Designing an antibody against the Glossina 10 kDa heat shock protein

The target is the mitochondrial 10 kDa heat shock protein of Glossina.

Target sequence: MAANAIKKVMPMLDRILVQRAEPMTATEGGIVLPESARSKMMQGTVIAVGPGARNHQNEHITPLIKKGDQVLLPGYGGTRVKMEDGKEYIIFRESDILAKYE

Starting antibody Fv, with heavy (HC) and light (LC) chains each numbered sequentially: VH: QVQLVQSGAEVKKPGSSVKVSCKASGGSIANQLISWVRQAPGQGLEWMGGIFLMLDILNYAQKFQGRVTITADESTSTAYMELSSLRSEDTAVYYCARARLIIKKKSGTILPIFNIWGQGTTVTVSS VL: QSALTQPASVSASPGQSITISCTGTSSDIGRYNGVSWYQQHPGKAPKLLIFDVSKRPSGVSHRFSGSKSGNTASLTISGLQAEDEADYYCASVATYFQAVFGTGTKVTVL

The predicted pose of the binder on its target:
């Protein structure tokens, strides 16, 4: 039920649907971000990716973010999407994604 | 539309300063790493520095330390690069570029990937 | 933080393959798997071709491929076409969010 509803959500243009993920506790080498910045952020898993923003020639600029990516997000903003599974889902613009993990 | 739009060409005298603007559309400037890269005539690309307000990142290339100031204004979604004490060898095209950051989970290393570029601003320094 | 070394120019006929080298040190290319490649046509801003050594963004031709061995990254252009005539730059992370570009390679299609 909830998985089918999530699969039906298709972000438009430069929008990316993310599901809030458990915070990453540490990398093996540690995270190099300032501690003050880390407290203002959250992490998420990319559930769906729009086709990308359009350029002046009305062509889509394909984002570097793909479904399944783990991403660093601002702790504020985005558009909350309430789903039947009770999990937190948020739509962000691609430009609002702070970083991706690999 | 996703783009970075830079201010127009400038002609400057040696010893003066120039401030180039880079307006971001399609998102908040605070959530992006904006870097400045210059290219002298017939020369290669040279990274100058970058700013990422949300992550508290402000870095300058050693070559420009002390002469370059990079800032950003969230309210206007605009980044700025100011280069002081201009000399003839500062004649170049100055680009702003947005980088996607990749965090390597094992090492924690952060890699910038410059996937969106401004159109460039020509700065000519002549006596 | 010295520029990464690239050949100044490479030329070949249409349909041939070329490889552009990008040599750094154990402190940049040898240390990080984050080499990217950029194409620049005259009068235009650079365009991302390859990131993370070998990954292509959507919309970039499969004729472009990247690899790395030790302190040297390589960009290969197969099936060379007239539109591939441009300048090519590699880039890597140096330290503390600092980037470094290569010296650039002019590709000429004969």
């Amino acid at each position: 039920m909830a998985a089918n509803a999530i699969k039906k959500v298709m972000p438009m243009l430069d929008r990316i649907l993310v599901q809030r993920a458990e915070p990453m506790t540490a990398t093996e080498g540690g995270i190099v971000l300032p501690e003050s910045a880390r407290s203002k952020m959250m992490q998420g898993t990319v559930i769906a990716v729009g086709p990308g923003a359009r350029n002046h020639q009305n062509e889509h600029i394909t984002p570097l973010i793909k479904k399944g990516d783990q991403v660093l997000l601002p702790g504020y903003g985005g558009t909350r999407v309430k789903m039947e599974d009770g999990k937190e889902y948020i739509i962000f613009r691609e430009s609002d994604i702070l970083a991706k993990y690999e | 539309q996703v783009q970075l739009v830079q201010s127009g060409a400038e002609v400057k005298k040696p010893g003066s300063s120039v401030k180039v603007s880079c307006k971001a559309s399609g998102g908040s400037i605070a959530n992006q790493l904006i870097s400045w890269v210059r290219q002298a005539p017939g020369q290669g690309l040279e990274w100058m520095g970058g700013i990422f307000l949300m992550l508290d990142i402000l870095n300058y290339a050693q070559k420009f330390q002390g002469r370059v100031t990079i800032t950003a204004d969230e309210s206007t979604s605009t980044a700025y690069m100011e280069l002081s004490s201009l000399r003839s060898e500062d004649t170049a095209v100055y680009y702003c570029a947005r980088a996607r950051l990749i965090i390597k989970k094992k090492s924690g290393t952060i890699l910038p990937i410059f996937n969106i570029w401004g159109q460039g601003t020509t700065v000519t320094v002549s006596s | 933080q010295s520029a990464l070394t690239q050949p100044a120019s490479v030329s070949a006929s249409p349909g041939q393959s070329i490889t552009i080298s990008c040599t750094g040190t154990s402190s940049d290319i040898g240390r990080y798997n984050g080499v990217s490649w950029y194409q620049q046509h005259p009068g235009k801003a650079p365009k991302l071709l390859i990131f993370d050594v070998s990954k292509r963004p959507s919309g970039v031709s499969h004729r472009f491929s990247g690899s790395k061995s030790g302190n040297t990254a390589s960009l290969t252009i197969s099936g060379l076409q007239a539109e591939d005539e441009a300048d090519y730059y590699c880039a890597s992370v140096a330290t503390y969010f600092q980037a470094v570009f290569g010296t650039g390679t002019k590709v000429t299609v004969l």

All structures here are computer models, and all effects on binding are predicted from them rather than measured.

What does HC I110D with LC D52Y do to the starting design? The pair is predicted to impair binding severely. HC I110, in CDR-H3, has no stable contact beforehand, while LC D52, in CDR-L2, lies near the like charge of target E102. Removing that repulsion sounds attractive, but the variant cannot be placed reliably on the target, so contacts do not explain the loss.

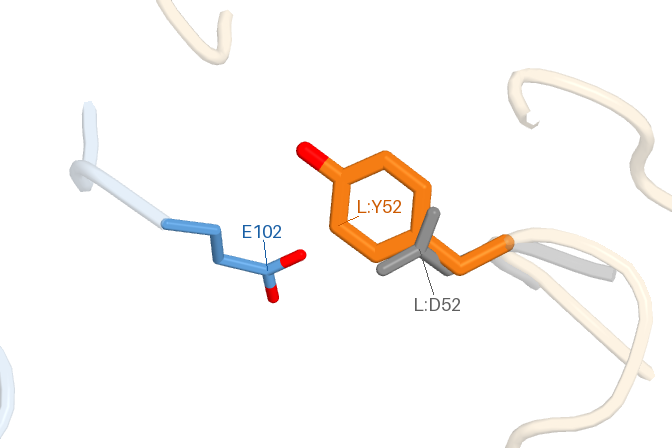
LC D52Y near target E102, overlaid on the earlier pose, with the old side chain gray, the new one orange and the target blue. These views use one predicted model apiece and draw its polar contacts as dashes; the description keeps to bonds found in a majority of the models.

How does HC S107T/G108K fare in CDR-H3? It is predicted to make little difference, and the starting design stays. HC position 107 loses a faint touch on target G29, and the new lysine reaches target G30, while HC K105 stops packing against target E102. These small changes may cancel.

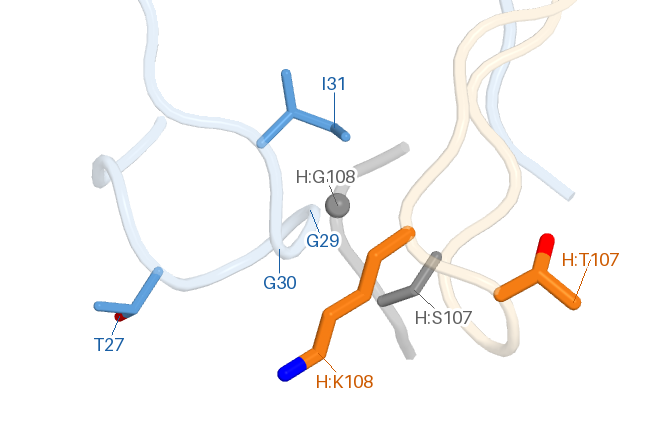
HC S107T/G108K beside target T27, G29, G30 and I31.

What about HC N31V/K105Y? This variant is expected to be a weaker binder. HC N31, in CDR-H1, hydrogen-bonds to target D96, which a valine side chain cannot do, and HC K105 lies against target Y101 and E102. The variant's placement is uncertain, and neither substitution can be blamed alone.

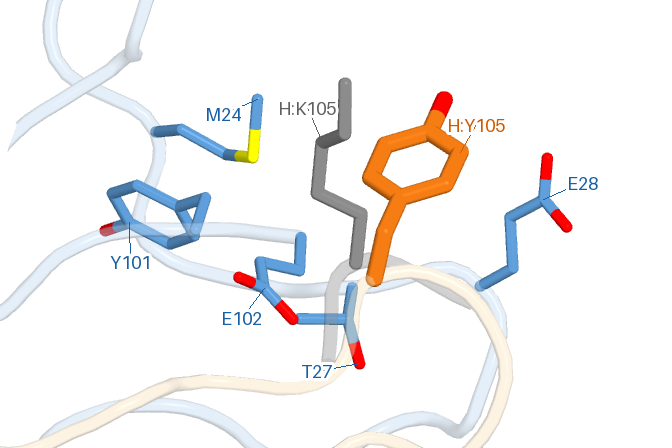
HC K105Y among target M24, T27, E28, Y101 and E102.

What follows from HC N31F/D56E? The pair is predicted to be harmless but no improvement, and is not kept. Phenylalanine trades the hydrogen bond to target D96 for wider packing that takes in target P74 and Y76. In CDR-H2, the longer glutamate leaves target P34 and forms a salt bridge with target K40. Gains and losses appear to balance.

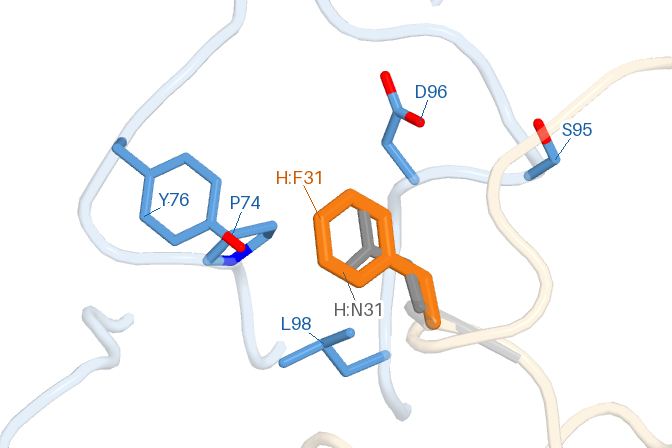
HC N31F with target P74, Y76, D96 and L98.

How does HC N31W/S107Q compare? It is predicted to be very harmful, and yields no dependable model of the complex. Tryptophan may be too bulky for the spot by target D96 and L98 that accepts phenylalanine, though the glutamine, replacing a serine that grazes target G29, could also contribute.

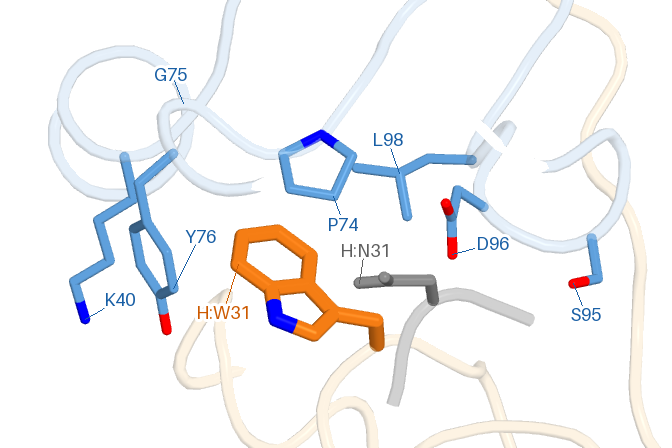
HC N31W with target K40, P74, Y76, D96 and L98.

What happens with HC R100K and LC K55N? They are predicted to improve binding, giving a new best design so far. In CDR-H3, lysine keeps the salt bridge to target E94 and the hydrogen bonds to the backbone of target E94 and I97, though it packs less widely. In CDR-L2, asparagine gives up a salt bridge to target E102. Elsewhere, HC I110 gains contact with target V32. With mostly losses at the substituted sites, the contacts offer no clear explanation.

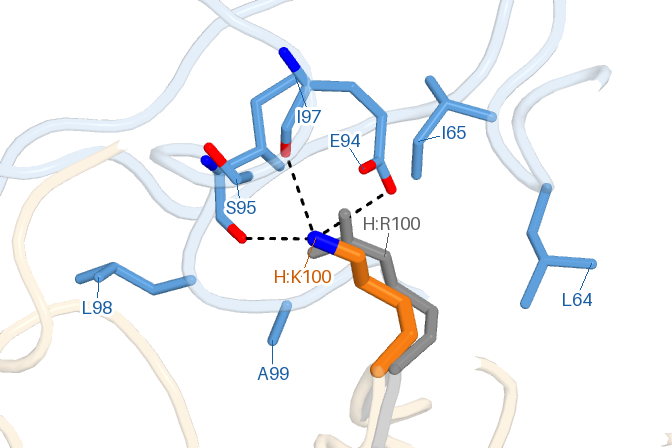
HC R100K with target L64, I65, E94 and I97.

From there, what does HC K100R/K105Y do? It is predicted to impair binding. Arginine makes the same contacts as the lysine it replaces. Tyrosine keeps the backbone bond to target E102 and the packing on target M24, but loses packing on target Y101 and E102 and a hydrogen bond to target T27. Framework HC Q3 also loses its bond to target H56. These losses may account for the decline.

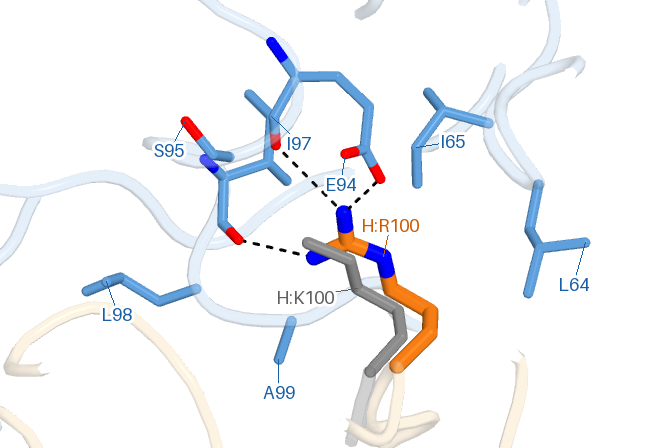
HC K100R with target L64, I65, E94 and I97.

What comes of HC N31F/M54F/K100R/L101I? The result is expected to be a stronger binder, and all four substitutions are carried forward. HC F31 covers target P74, Y76, D96 and L98. HC F54, in CDR-H2, shares much of that patch, adding packing on target K40 and M41 and a backbone hydrogen bond to K40. HC R100 adds packing on target I97, and HC I101 keeps the leucine's contacts. Elsewhere, HC I103 and LC F97 gain contacts while HC L55 and K104 lose some. Two rings on a largely nonpolar patch plausibly help, but no substitution is tested alone.

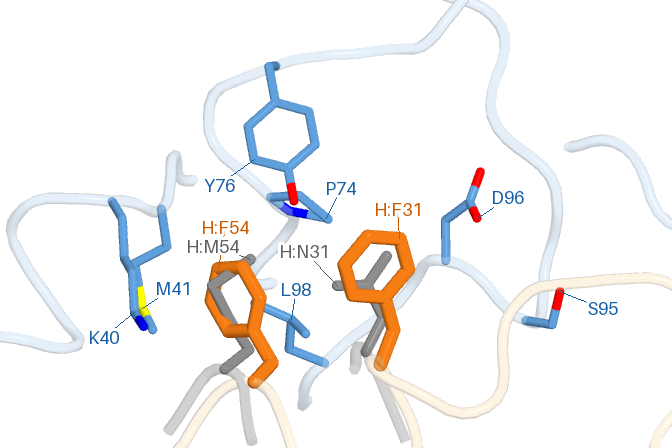
HC N31F/M54F with target K40, M41, P74, Y76, D96 and L98.

What is the effect of HC G27Y/I113L? The pair is predicted to be harmful. The tyrosine, in CDR-H1, rests against target S95, but neighboring HC G26 loses its backbone hydrogen bond to that residue. In CDR-H3, leucine only skims target L64, where isoleucine packs. Either glycine's flexibility or isoleucine's shape may be needed.

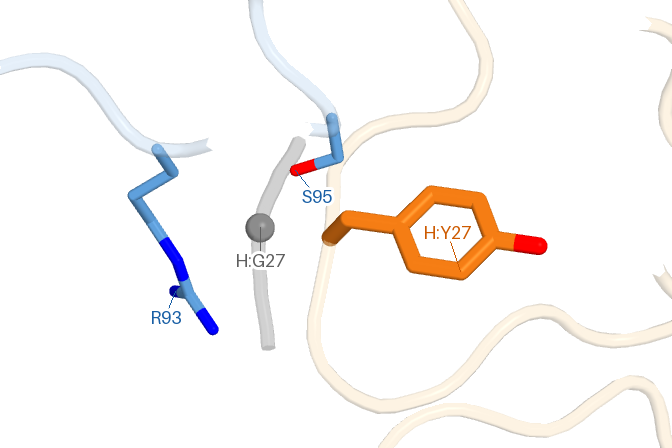
HC G27Y beside target R93 and S95.

And HC G26Q with LC F97Y? A weaker binder is expected. Glutamine loses the backbone hydrogen bond to target S95, perhaps because that bond needs a conformation easiest for glycine. In CDR-L3, phenylalanine packs against target L33, whereas the more polar tyrosine hardly meets it.

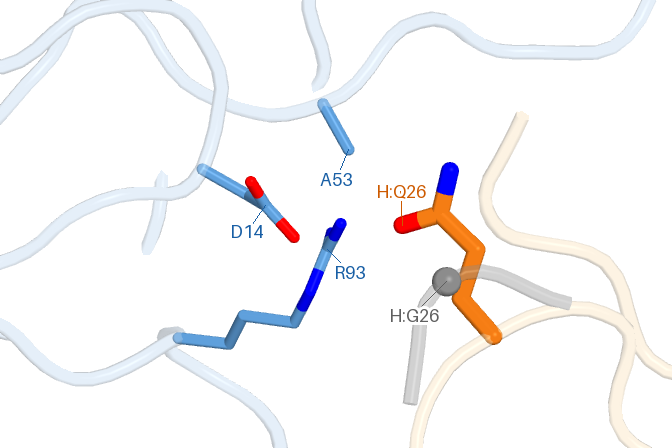
HC G26Q with target D14, A53 and R93.

How do HC G108D and LC D52N perform? Together they are predicted to impair binding. Asparagine turns the like-charge encounter with target E102 into a hydrogen bond, while the new aspartate only brushes target I31 and V32. However, HC K106 loses its backbone bond to target G29, and packing is lost between HC K105 and target E102 and between LC F97 and target L33. A disturbed CDR-H3 may outweigh the local gain.

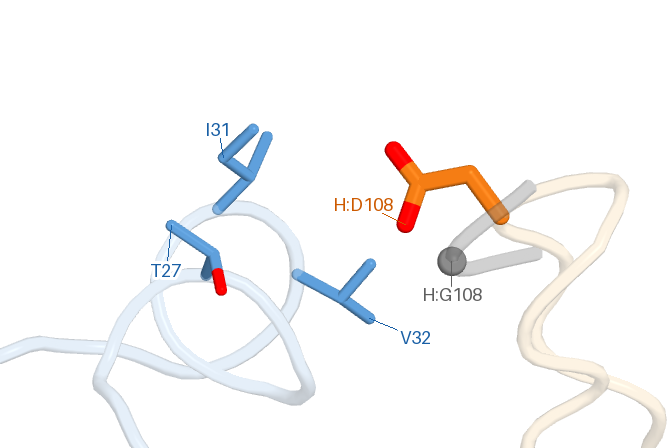
HC G108D with target T27, I31 and V32.

What does HC K105Y do alongside LC T95G? This pairing is predicted to be helpful and becomes the best design so far. Tyrosine retains the backbone bonds to target E28 and E102 and shifts the packing from target Y101 and E102 to M24, T27 and E28. LC position 95, in CDR-L3, has no lasting contact before or after. Since HC K105Y also appears in two variants predicted to be weaker, its value may depend on its surroundings, or the glycine may help indirectly.

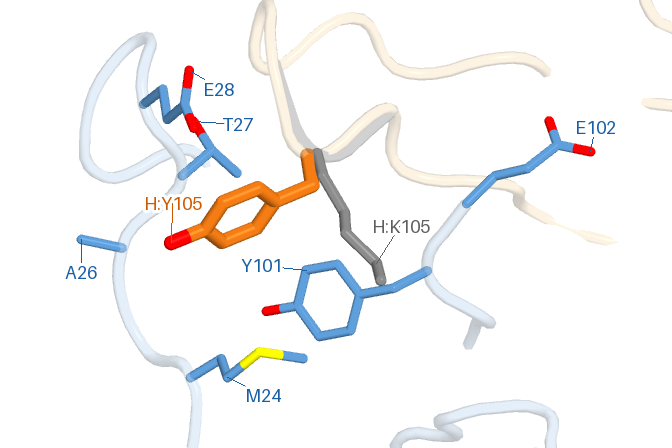
HC K105Y with target M24, T27, E28, Y101 and E102.

What about HC F31L/R98L/K106T with LC F51L? The set is predicted to impair binding, and each substitution gives something up. HC L31 does not reach target Y76, HC L98 cannot keep the salt bridge to target E94, and HC T106 loses the backbone bond to target G29. In the framework, LC L51 scarcely reaches target L64. Their shares of the loss cannot be separated.

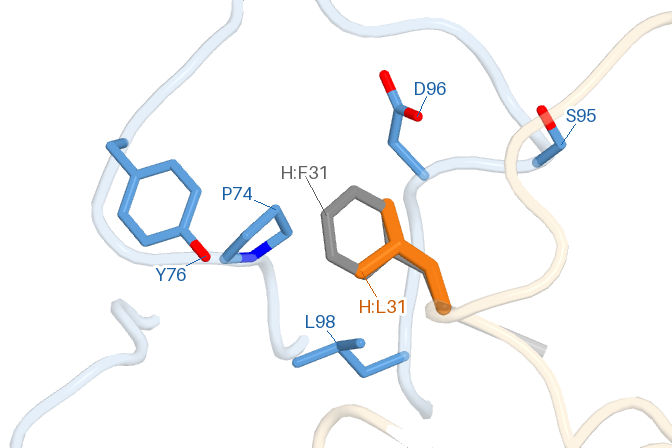
HC F31L with target P74, Y76, D96 and L98.

Where does HC F31V/I103Y/I113Y with LC Y96V lead? It is expected to be a much weaker binder, with no trustworthy placement on the target. Beforehand, HC I103 packs against target L33, A99 and Y101, HC I113 meets target L64, and LC Y96 hydrogen-bonds to the backbone of target V32. Tyrosines might crowd the isoleucine sites, and valines might be too short to replace the rings, but this is conjecture.

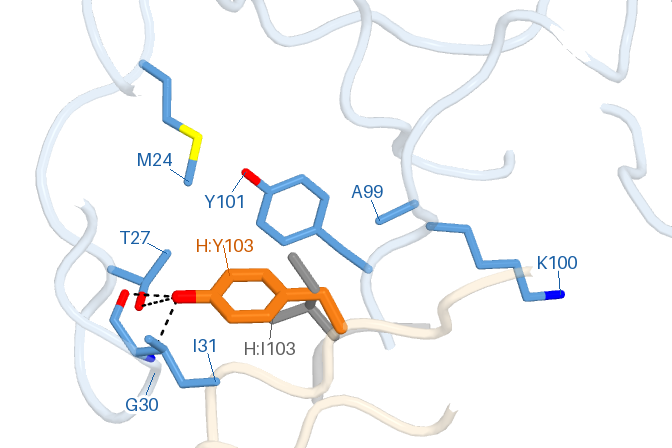
HC I103Y with target M24, T27, A99, K100 and Y101.

How does HC Y105L with LC Y96P turn out? The pair is predicted to be very harmful. Leucine keeps the backbone bonds but packs against target Y101 and E102 instead of M24, T27 and E28. Proline loses the hydrogen bond to target V32 and may reshape CDR-L3. Because leucine's contacts resemble the earlier lysine's, proline is a plausible but unproven cause of so large a drop.

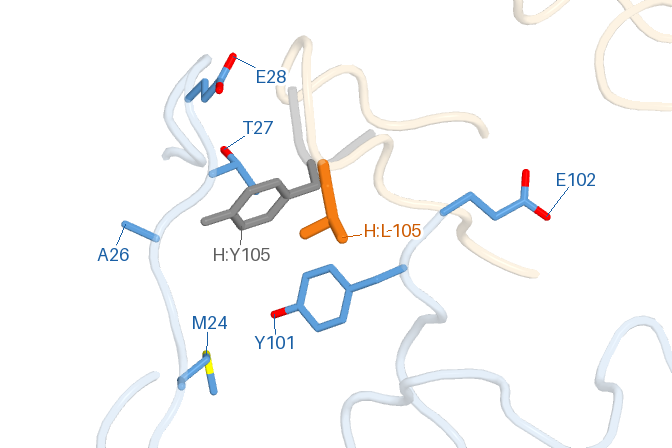
HC Y105L with target M24, T27, E28, Y101 and E102.

What does HC Q32Y/I102Q bring? It is predicted to impair binding greatly. HC Q32, in CDR-H1, only grazes target S95, and there may be no room for a ring. HC I102 lies against target K100 and E102, where a branched, strand-favoring residue may suit better than glutamine. The variant's pose is too uncertain to check either idea.

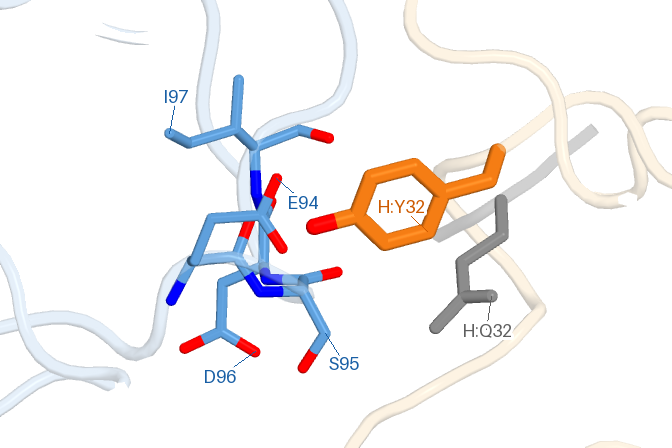
HC Q32Y, overlaid on the earlier pose, with target E94, S95, D96 and I97.

The best design overall carries HC N31F/M54F/L101I/K105Y and LC K55N/T95G, with HC position 100 back at arginine. It is expected to be a much stronger binder than the start, and its interface is modelled with moderate confidence.

Its sequence: VH: QVQLVQSGAEVKKPGSSVKVSCKASGGSIAFQLISWVRQAPGQGLEWMGGIFLFLDILNYAQKFQGRVTITADESTSTAYMELSSLRSEDTAVYYCARARIIIKYKSGTILPIFNIWGQGTTVTVSS VL: QSALTQPASVSASPGQSITISCTGTSSDIGRYNGVSWYQQHPGKAPKLLIFDVSNRPSGVSHRFSGSKSGNTASLTISGLQAEDEADYYCASVAGYFQAVFGTGTKVTVL

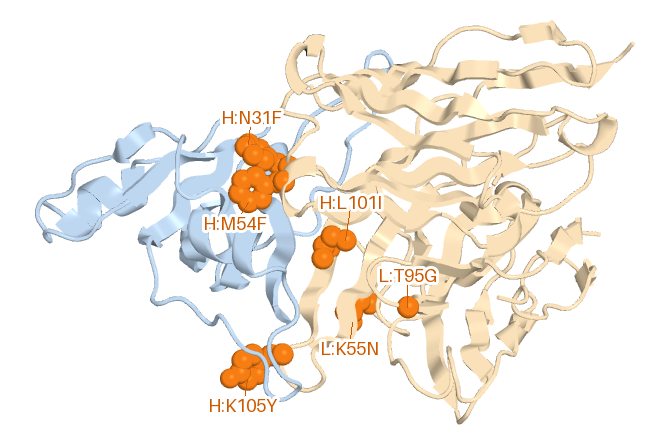
The final complex, with the target pale blue, the binder pale orange and side chains that differ from the start as orange spheres.

Although substitutions are only ever tested in groups, the predictions favor a recognizable pattern. Phenylalanines at HC 31 and 54 cover target P74, Y76 and L98. Positive side chains at HC 98 and 100 pair with target E94, with either arginine or lysine serving at 100. Isoleucines at HC 101 to 103 lie along target A99 to E102, secured by backbone hydrogen bonds, and HC Y105 is favored in company with LC G95. HC I113 and LC F51 supply nonpolar packing on target L64, while LC Y96 and F97 engage target V32 and L33.

The predictions disfavor variants that replace the glycines at HC 26 and 27, put aspartate at HC 108 or 110, place valine, leucine or tryptophan at HC 31, or remove LC Y96. They also suggest caution with any new contact that costs an existing backbone hydrogen bond.